# Reshaping a minibinder for a Haloferax DUF7344 protein

Our target is a DUF7344 domain-containing protein from Haloferax, or possibly one domain of it: MAREMGGQETDAGGVFEALANPAQRELLFALADANPVDDETLDPAELLTSDGEVDIPERTQIGLYHVHLPKLDEFGFIRWDRENGQICTGDGWNDVAPVLDVIRENEERFPEGVL

Our starting design is a 76-residue minibinder: RSFVEMQVERAERMIEEDPDVDPKEVMRYYVLAAAYVAAMSPDPEEPLDFTERNLSPGMTAEEVLESFRAFRREFN

Folding the sequences together gives this model.
């Protein structure tokens, strides 16, 4: 019932907060690259695993499950199923996805280390 | 209050709270704001080109903030 109150100003601020953190940005890029269809759920740790590696580092896993997934779910960019450990795009995904595209296509235009 | 105004205010607070902040942290706020404006713009190139022309690797945090304020004046 109280879901409506957080939508107006928070949408723009939420996009900024999500993208300002490099680990959150990396997860969102990986989700975008996976291009999930409706109802498809994905394992967030596998999304972040590099080719040739079995698992992401333990410190990265702790940040993922205790900081990043809760925050991205709260903003609505993902939906996190805590019981099954999987994610899908959230109701607010289309608010962040276009910004991710701009960043991906233009990151080399800006000083190294900024994004 | 506009999105860009809010992000400039965040950058101002960042410098106020830590005068020795890494200029790249301030640049990140600016570049992300420019990417957001571009994503919402019928002409995405204009805000991106403005930002690219006004950022250089050797800038101080204060110089970056002044460039971000110029961006606000153009695209707010």
């Amino acid at each position: 019932m109280a879901r409506e109150m957080g939508g107006q100003e928070t949408d723009a601020g939420g996009v900024f907060e999500a993208l300002a953190n490099p680990a959150q940005r990396e997860l969102l890029f990986a989700l975008a690259d996976a291009n999930p269809v409706d109802d498809e759920t994905l394992d967030p740790a596998e999304l972040l695993t590099s080719d040739g590696e079995v698992d992401i580092p333990e410190r990265t896993q702790i940040g993922l499950y205790h900081v990043h997934l809760p925050k991205l779910d709260e903003f609505g960019f993902i939906r996190w199923d805590r019981e099954n450990g999987q994610i899908c795009t959230g109701d607010g995904w289309n608010d962040v996805a276009p910004v991710l595209d701009v960043i991906r296509e233009n990151e080399e235009r800006f000083p190294e280390g900024v994004l | 209050r506009s999105f860009v105004e809010m992000q400039v205010e965040r950058a101002e607070r960042m410098i106020e709270e830590d005068p020795d902040v890494d200029p790249k942290e301030v640049m990140r706020y600016y570049v992300l704001a420019a990417a957001y404006v571009a994503a919402m713009s019928p002409d995405p190139e204009e805000p991106l080109d403005f930002t690219e022309r006004n950022l250089s690797p050797g800038m101080t945090a204060e110089e970056v903030l002044e460039s971000f304020r110029a961006f606000r004046r153009e695209f707010n």

The site spans a helical stretch of the target around Phe16, Leu19 and Ala20, another from Pro98 to Arg109, and the loop from Phe110 to Leu115. The binder faces it with helices 1, 2 and 3. Every structure and outcome here is a computed prediction, with no affinity measured. We compare each design with the best so far, the baseline.

## S67A

We begin on binder helix 4, where Ser67 has no lasting contact with the target. With alanine, the design ties the baseline in silico, so serine stays. Alanine makes no steady contact either, which probably explains the tie.

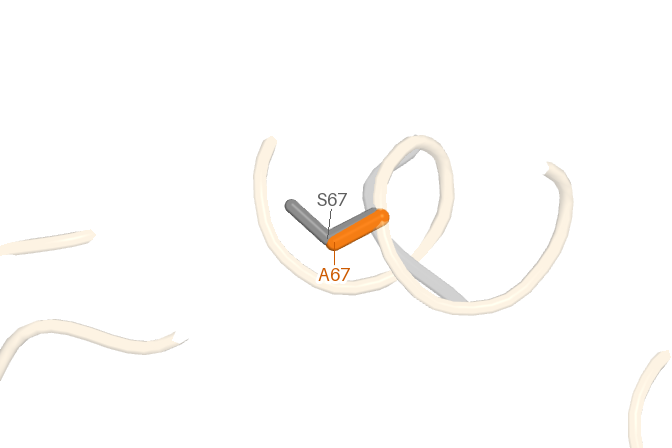
S67A has no target residue near enough to draw; close-ups show old side chains in gray, new ones in orange and target residues in blue. The close-ups each come from a single predicted structure, whose polar contacts are dashed; only those that persist from model to model count as bonds in the text.

## L48A

Leu48, on binder helix 3, rests against the target's Val102 and Asn106. Cut back to alanine, it underperforms in silico. Ala48 touches the target's Arg109 instead, and seems too short to cover Val102.

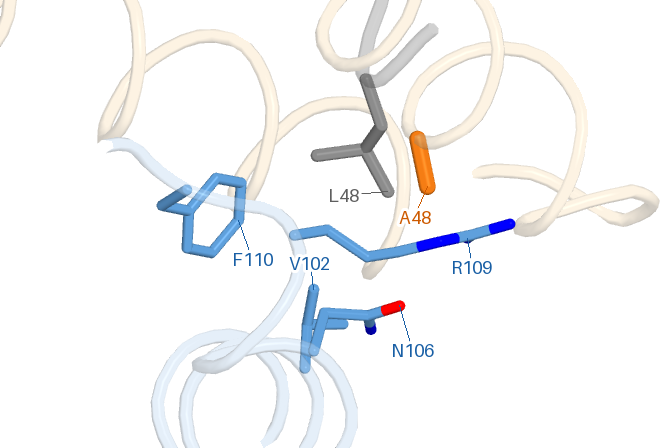
L48A with target Val102, Asn106, Arg109 and Phe110.

## L48D

Now aspartate replaces that same leucine beside Val102 and Asn106. This design underperforms by a wide margin. Asp48 finds no steady partner, and the binder's Glu45 loses its salt bridge to the target's Arg109. A charge is probably costly against this nonpolar patch.

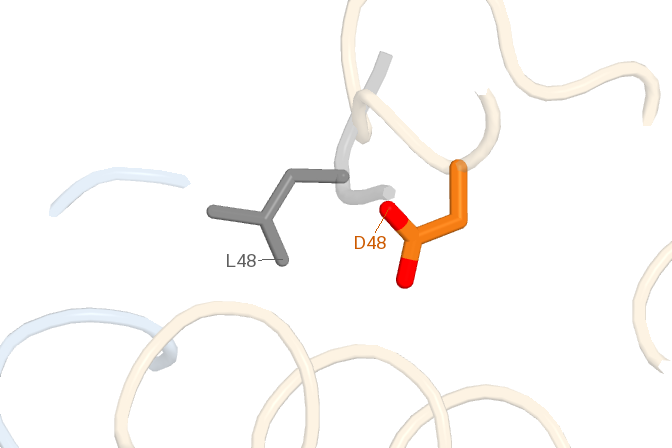
L48D, with the old binder overlaid on the new pose and no target residue near enough to draw.

## Y29F

On binder helix 2, Tyr29 meets the target's Phe16, and this mutation removes its hydroxyl. The result is about level with the baseline, and tyrosine stays. Phe29 keeps the contact, suggesting that the ring is enough.

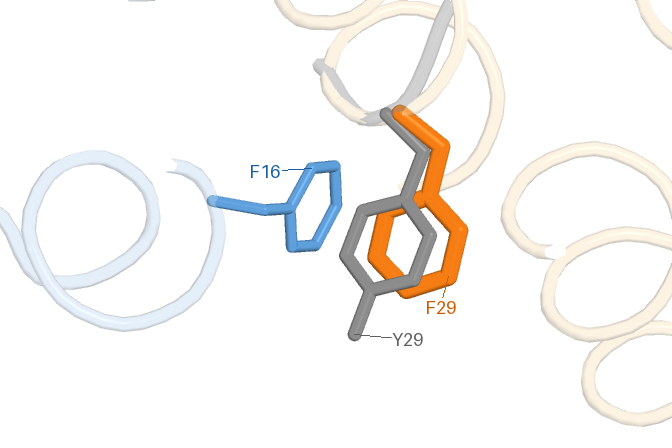
Y29F with target Phe16.

## A39V

Further along, the binder's Ala39 touches the target's Pro98 and Val99. Valine makes no appreciable difference and is set aside. It meets the same neighbors, so its extra bulk appears to be merely tolerated.

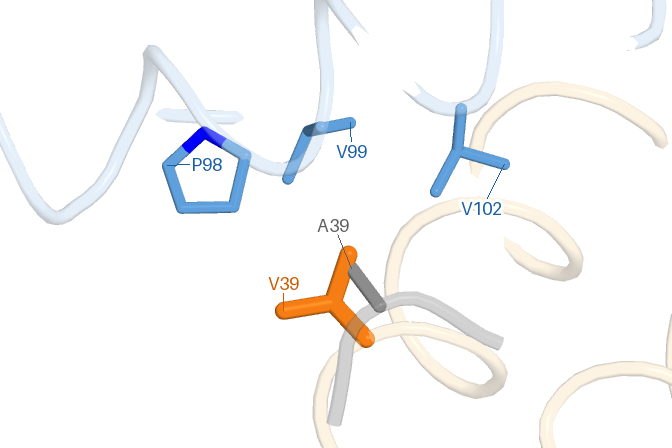
A39V with target Pro98, Val99 and Val102.

## E52D

Glu52, on binder helix 3, lies along the target's Arg109 and forms a salt bridge with it. Aspartate keeps the charge on a shorter side chain. In silico, it underperforms. Asp52 loses hold of Arg109, and the bridge from the binder's Glu45 goes too, so reach probably matters.

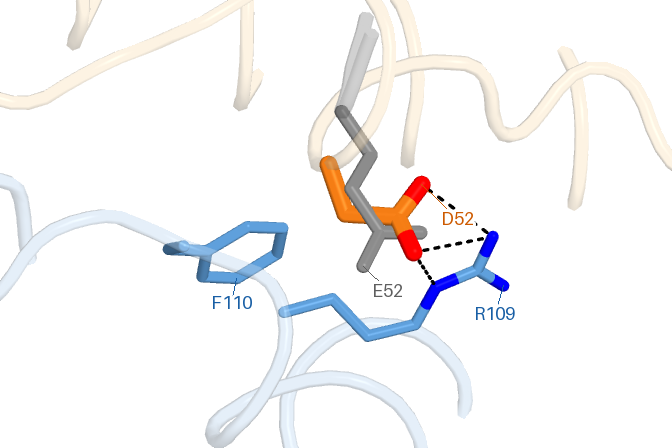
E52D with target Arg109 and Phe110.

## E52Q

What if position 52 faces Arg109 with its length intact but no charge? Glutamine roughly matches the baseline, which keeps Glu52. Gln52 still lies against the arginine and hydrogen bonds to it, suggesting that length counts for more than charge.

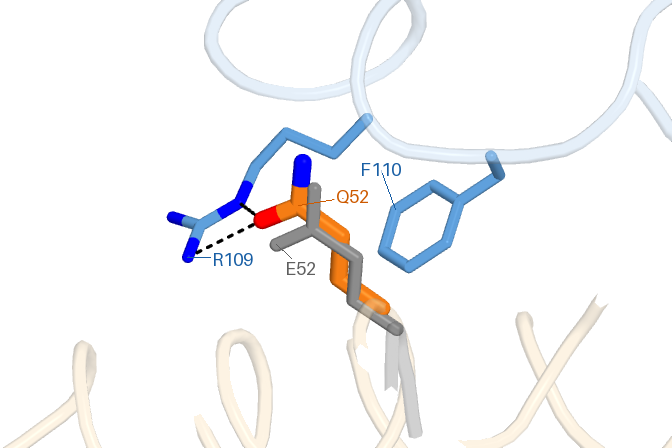
E52Q with target Arg109 and Phe110.

## L48M

We return to the binder's Leu48, against the target's Val102 and Asn106, and substitute methionine. The designs come out about even, so leucine remains. Met48 keeps both partners and adds the target's Phe110; another long, nonpolar side chain can apparently serve in this setting.

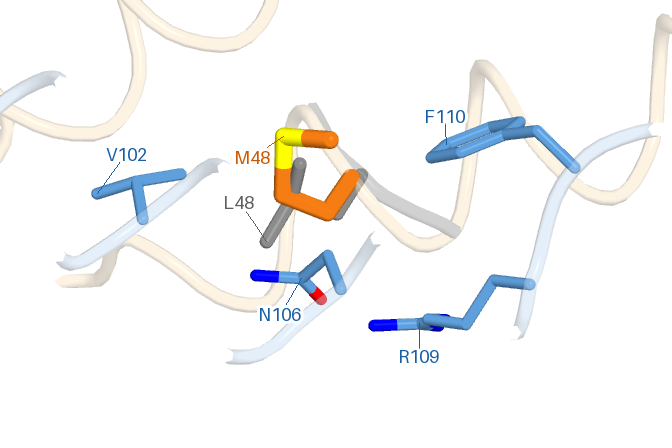
L48M with target Val102, Asn106, Arg109 and Phe110.

## E45H

Glu45, on binder helix 3, pairs with the target's Arg109. Changing it to histidine neither helps nor hurts appreciably, and the baseline stands. His45 makes no lasting contact, but the binder's Asp49 now forms a salt bridge with Arg109, which may compensate.

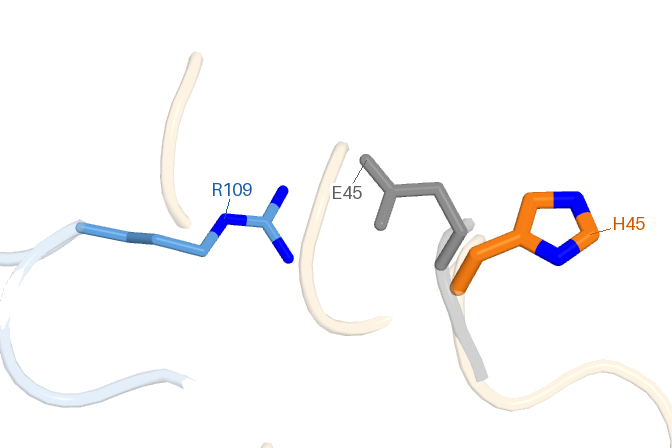
E45H with target Arg109.

## L48Q

Next, glutamine takes the place of the binder's Leu48 beside the target's Val102 and Asn106. It underperforms heavily in silico. Gln48 has no stable contact, and the binder's Glu45 and Glu52 both lose their bridges to the target's Arg109. Similar size seems insufficient when the side chain is polar.

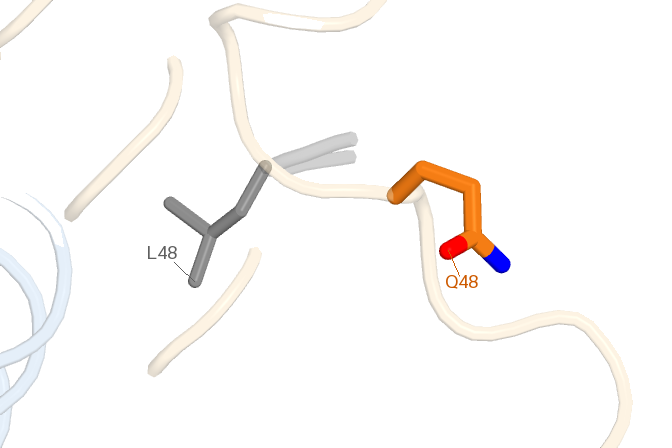
L48Q, with the old binder overlaid on the new pose and no target residue near enough to draw.

## A35I

Ala35, on binder helix 2, sits against the target's Val102. Isoleucine performs on a par with it and is not kept. Ile35 also reaches the target's Ile103 and Leu115, but the binder's Ala39 leaves the target's Pro98, so gains and losses may cancel.

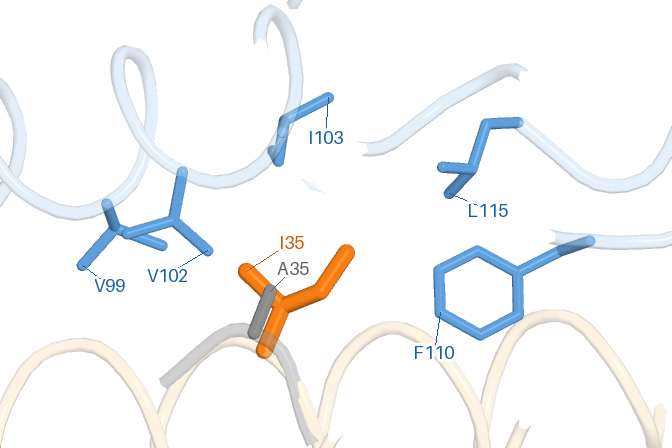
A35I with target Val99, Val102, Ile103, Phe110 and Leu115.

## P57A

In the binder loop after helix 3, Pro57 just grazes the target's Pro111. The alanine design outperforms the baseline in silico and replaces it.

Ala57 is equally peripheral. Elsewhere, the binder's Arg28 and Ala35 gain contacts with the target's Ala20 and Ile103, respectively, while Arg28 loses a hydrogen bond to the target backbone at Gly113. A freer loop might let the helices settle differently, but the local contacts do not explain the gain.

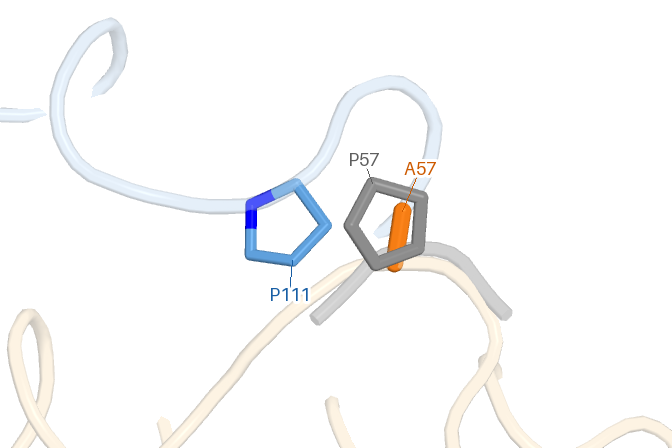
P57A with target Pro111.

## A38Y

With P57A in place, we turn to Ala38 on binder helix 2, which touches the target's Val102. Tyrosine here underperforms severely. It still meets Val102, while the target's Ile103 trades contact with the binder's Ala35 for Leu32. The large ring may crowd the interface, though these shifts hardly explain so large a loss.

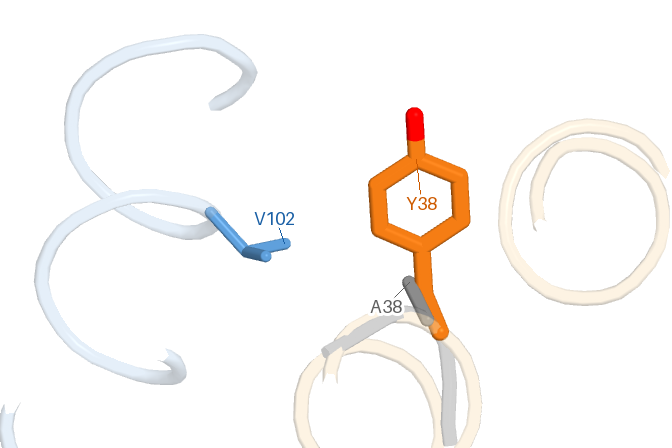
A38Y with target Val102.

## L32K

Leu32, midway along binder helix 2, nestles among the target's Phe16, Leu19, Ala20 and Leu115. With lysine, the design greatly underperforms the baseline. No reliable bound arrangement is predicted, so we cannot describe new contacts. Burying a charge in this hydrophobic pocket is the likely problem.

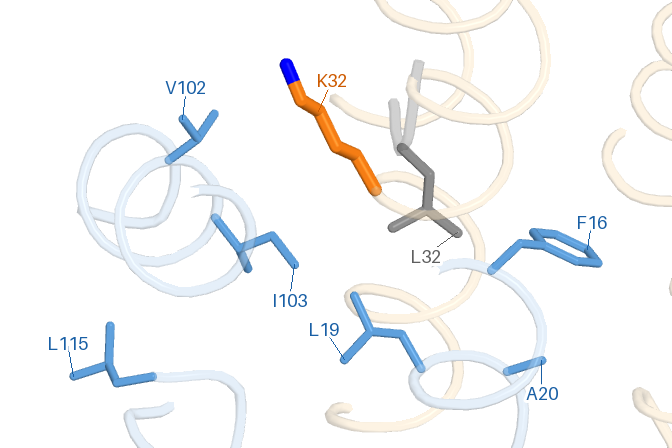
L32K with target Phe16, Leu19, Ala20, Val102, Ile103 and Leu115.

## Q7A

On binder helix 1, Gln7 leans against the target's Phe16. Alanine outperforms it in silico, and Q7A joins P57A in the baseline.

Ala7 keeps the contact, and the binder's Met6 and Arg10 now reach Phe16 too, with Met6 also meeting the target's Gly13. The smaller side chain may let helix 1 approach more closely. In exchange, the binder's Leu32 leaves Phe16, and both it and Arg28 lose the target's Ala20.

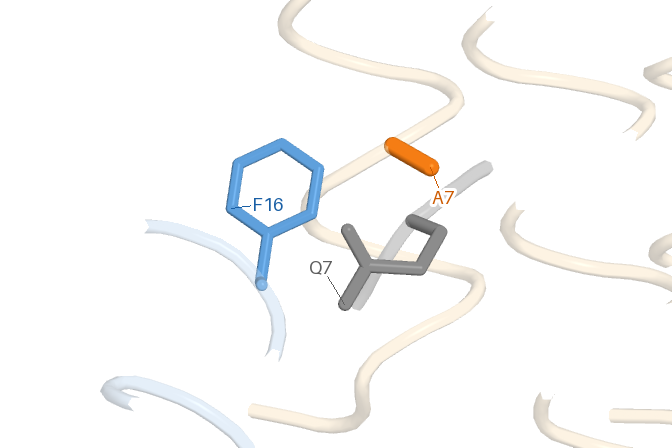
Q7A with target Phe16.

## L48M with P57A and Q7A

In this baseline, the binder's Leu48 touches the target's Val102 and Phe110, and again it becomes methionine. This time the mutation underperforms, so leucine stays.

Met48 adds the target's Asn106, and some contacts form elsewhere. However, the binder's Arg28 and Leu32 lose the target's Leu115, and its Leu55 loses the target's Pro111. Those losses may explain why a previously neutral mutation now carries a cost.

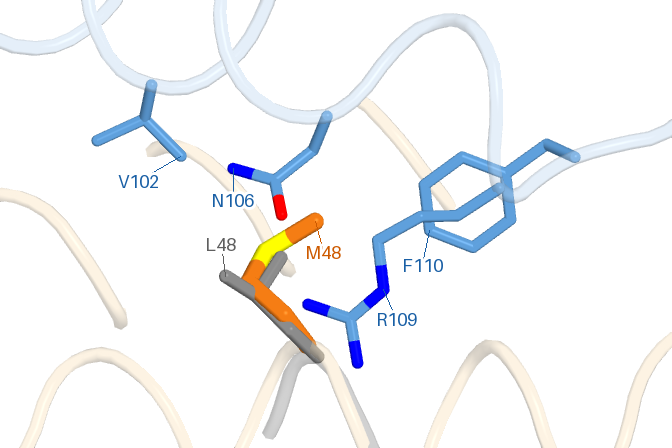
L48M with target Val102, Asn106, Arg109 and Phe110.

## R28M

Arg28, on binder helix 2, touches the target's Val114 and Leu115, hydrogen bonds to the Val114 backbone, and lies near the target's Arg25. Replacing it with methionine gives a design that outperforms the baseline in silico, and we keep it.

Met28 gives up Val114 but lies against the target's Ala20 and Leu115, while the binder's Leu32 regains Ala20. Relief from charge repulsion, together with nonpolar packing, probably outweighs the lost hydrogen bond.

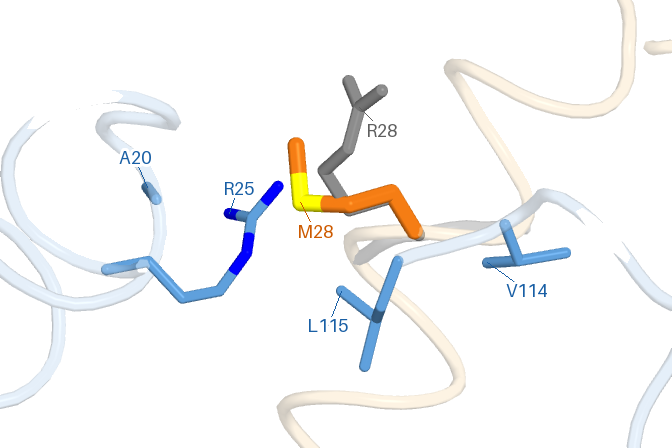
R28M with target Ala20, Arg25, Val114 and Leu115.

## Q7A, R28M and P57A together

The best design carries these three mutations, has a confidently predicted interface, and far outperforms the start in silico: RSFVEMAVERAERMIEEDPDVDPKEVMMYYVLAAAYVAAMSPDPEEPLDFTERNLSAGMTAEEVLESFRAFRREFN

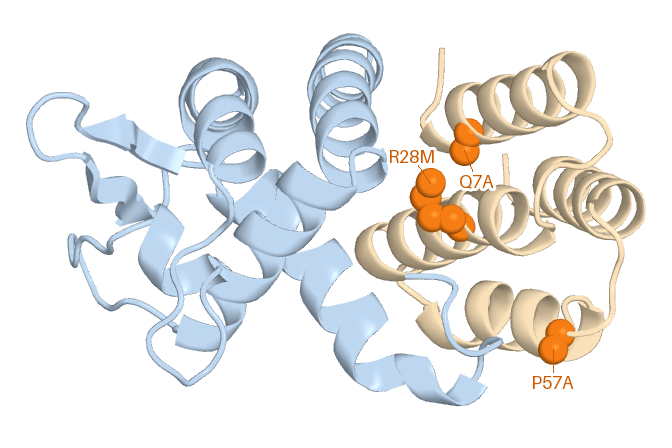
The final complex, with the target pale blue, the binder pale orange, and the side chains changed by Q7A, R28M and P57A as orange spheres.

So what does this target want? The predictions favor a hydrophobic face on binder helix 2, with Met28, Val31 and Leu32 together covering the target's Leu19, Ala20, Phe110, Val114 and Leu115. They favor small alanine at binder position 7, against the target's Phe16, and alanine over proline at loop position 57. On helix 3, they favor leucine at 48 against the target's Val102, and a long polar side chain at 52, glutamate or glutamine, that reaches the target's Arg109.

Somewhat larger nonpolar residues are tolerated at binder positions 35 and 39, without benefit. The predictions argue against lysine at 32, tyrosine at 38, small or polar residues at 48, aspartate at 52, and arginine at 28 beside the target's Arg25.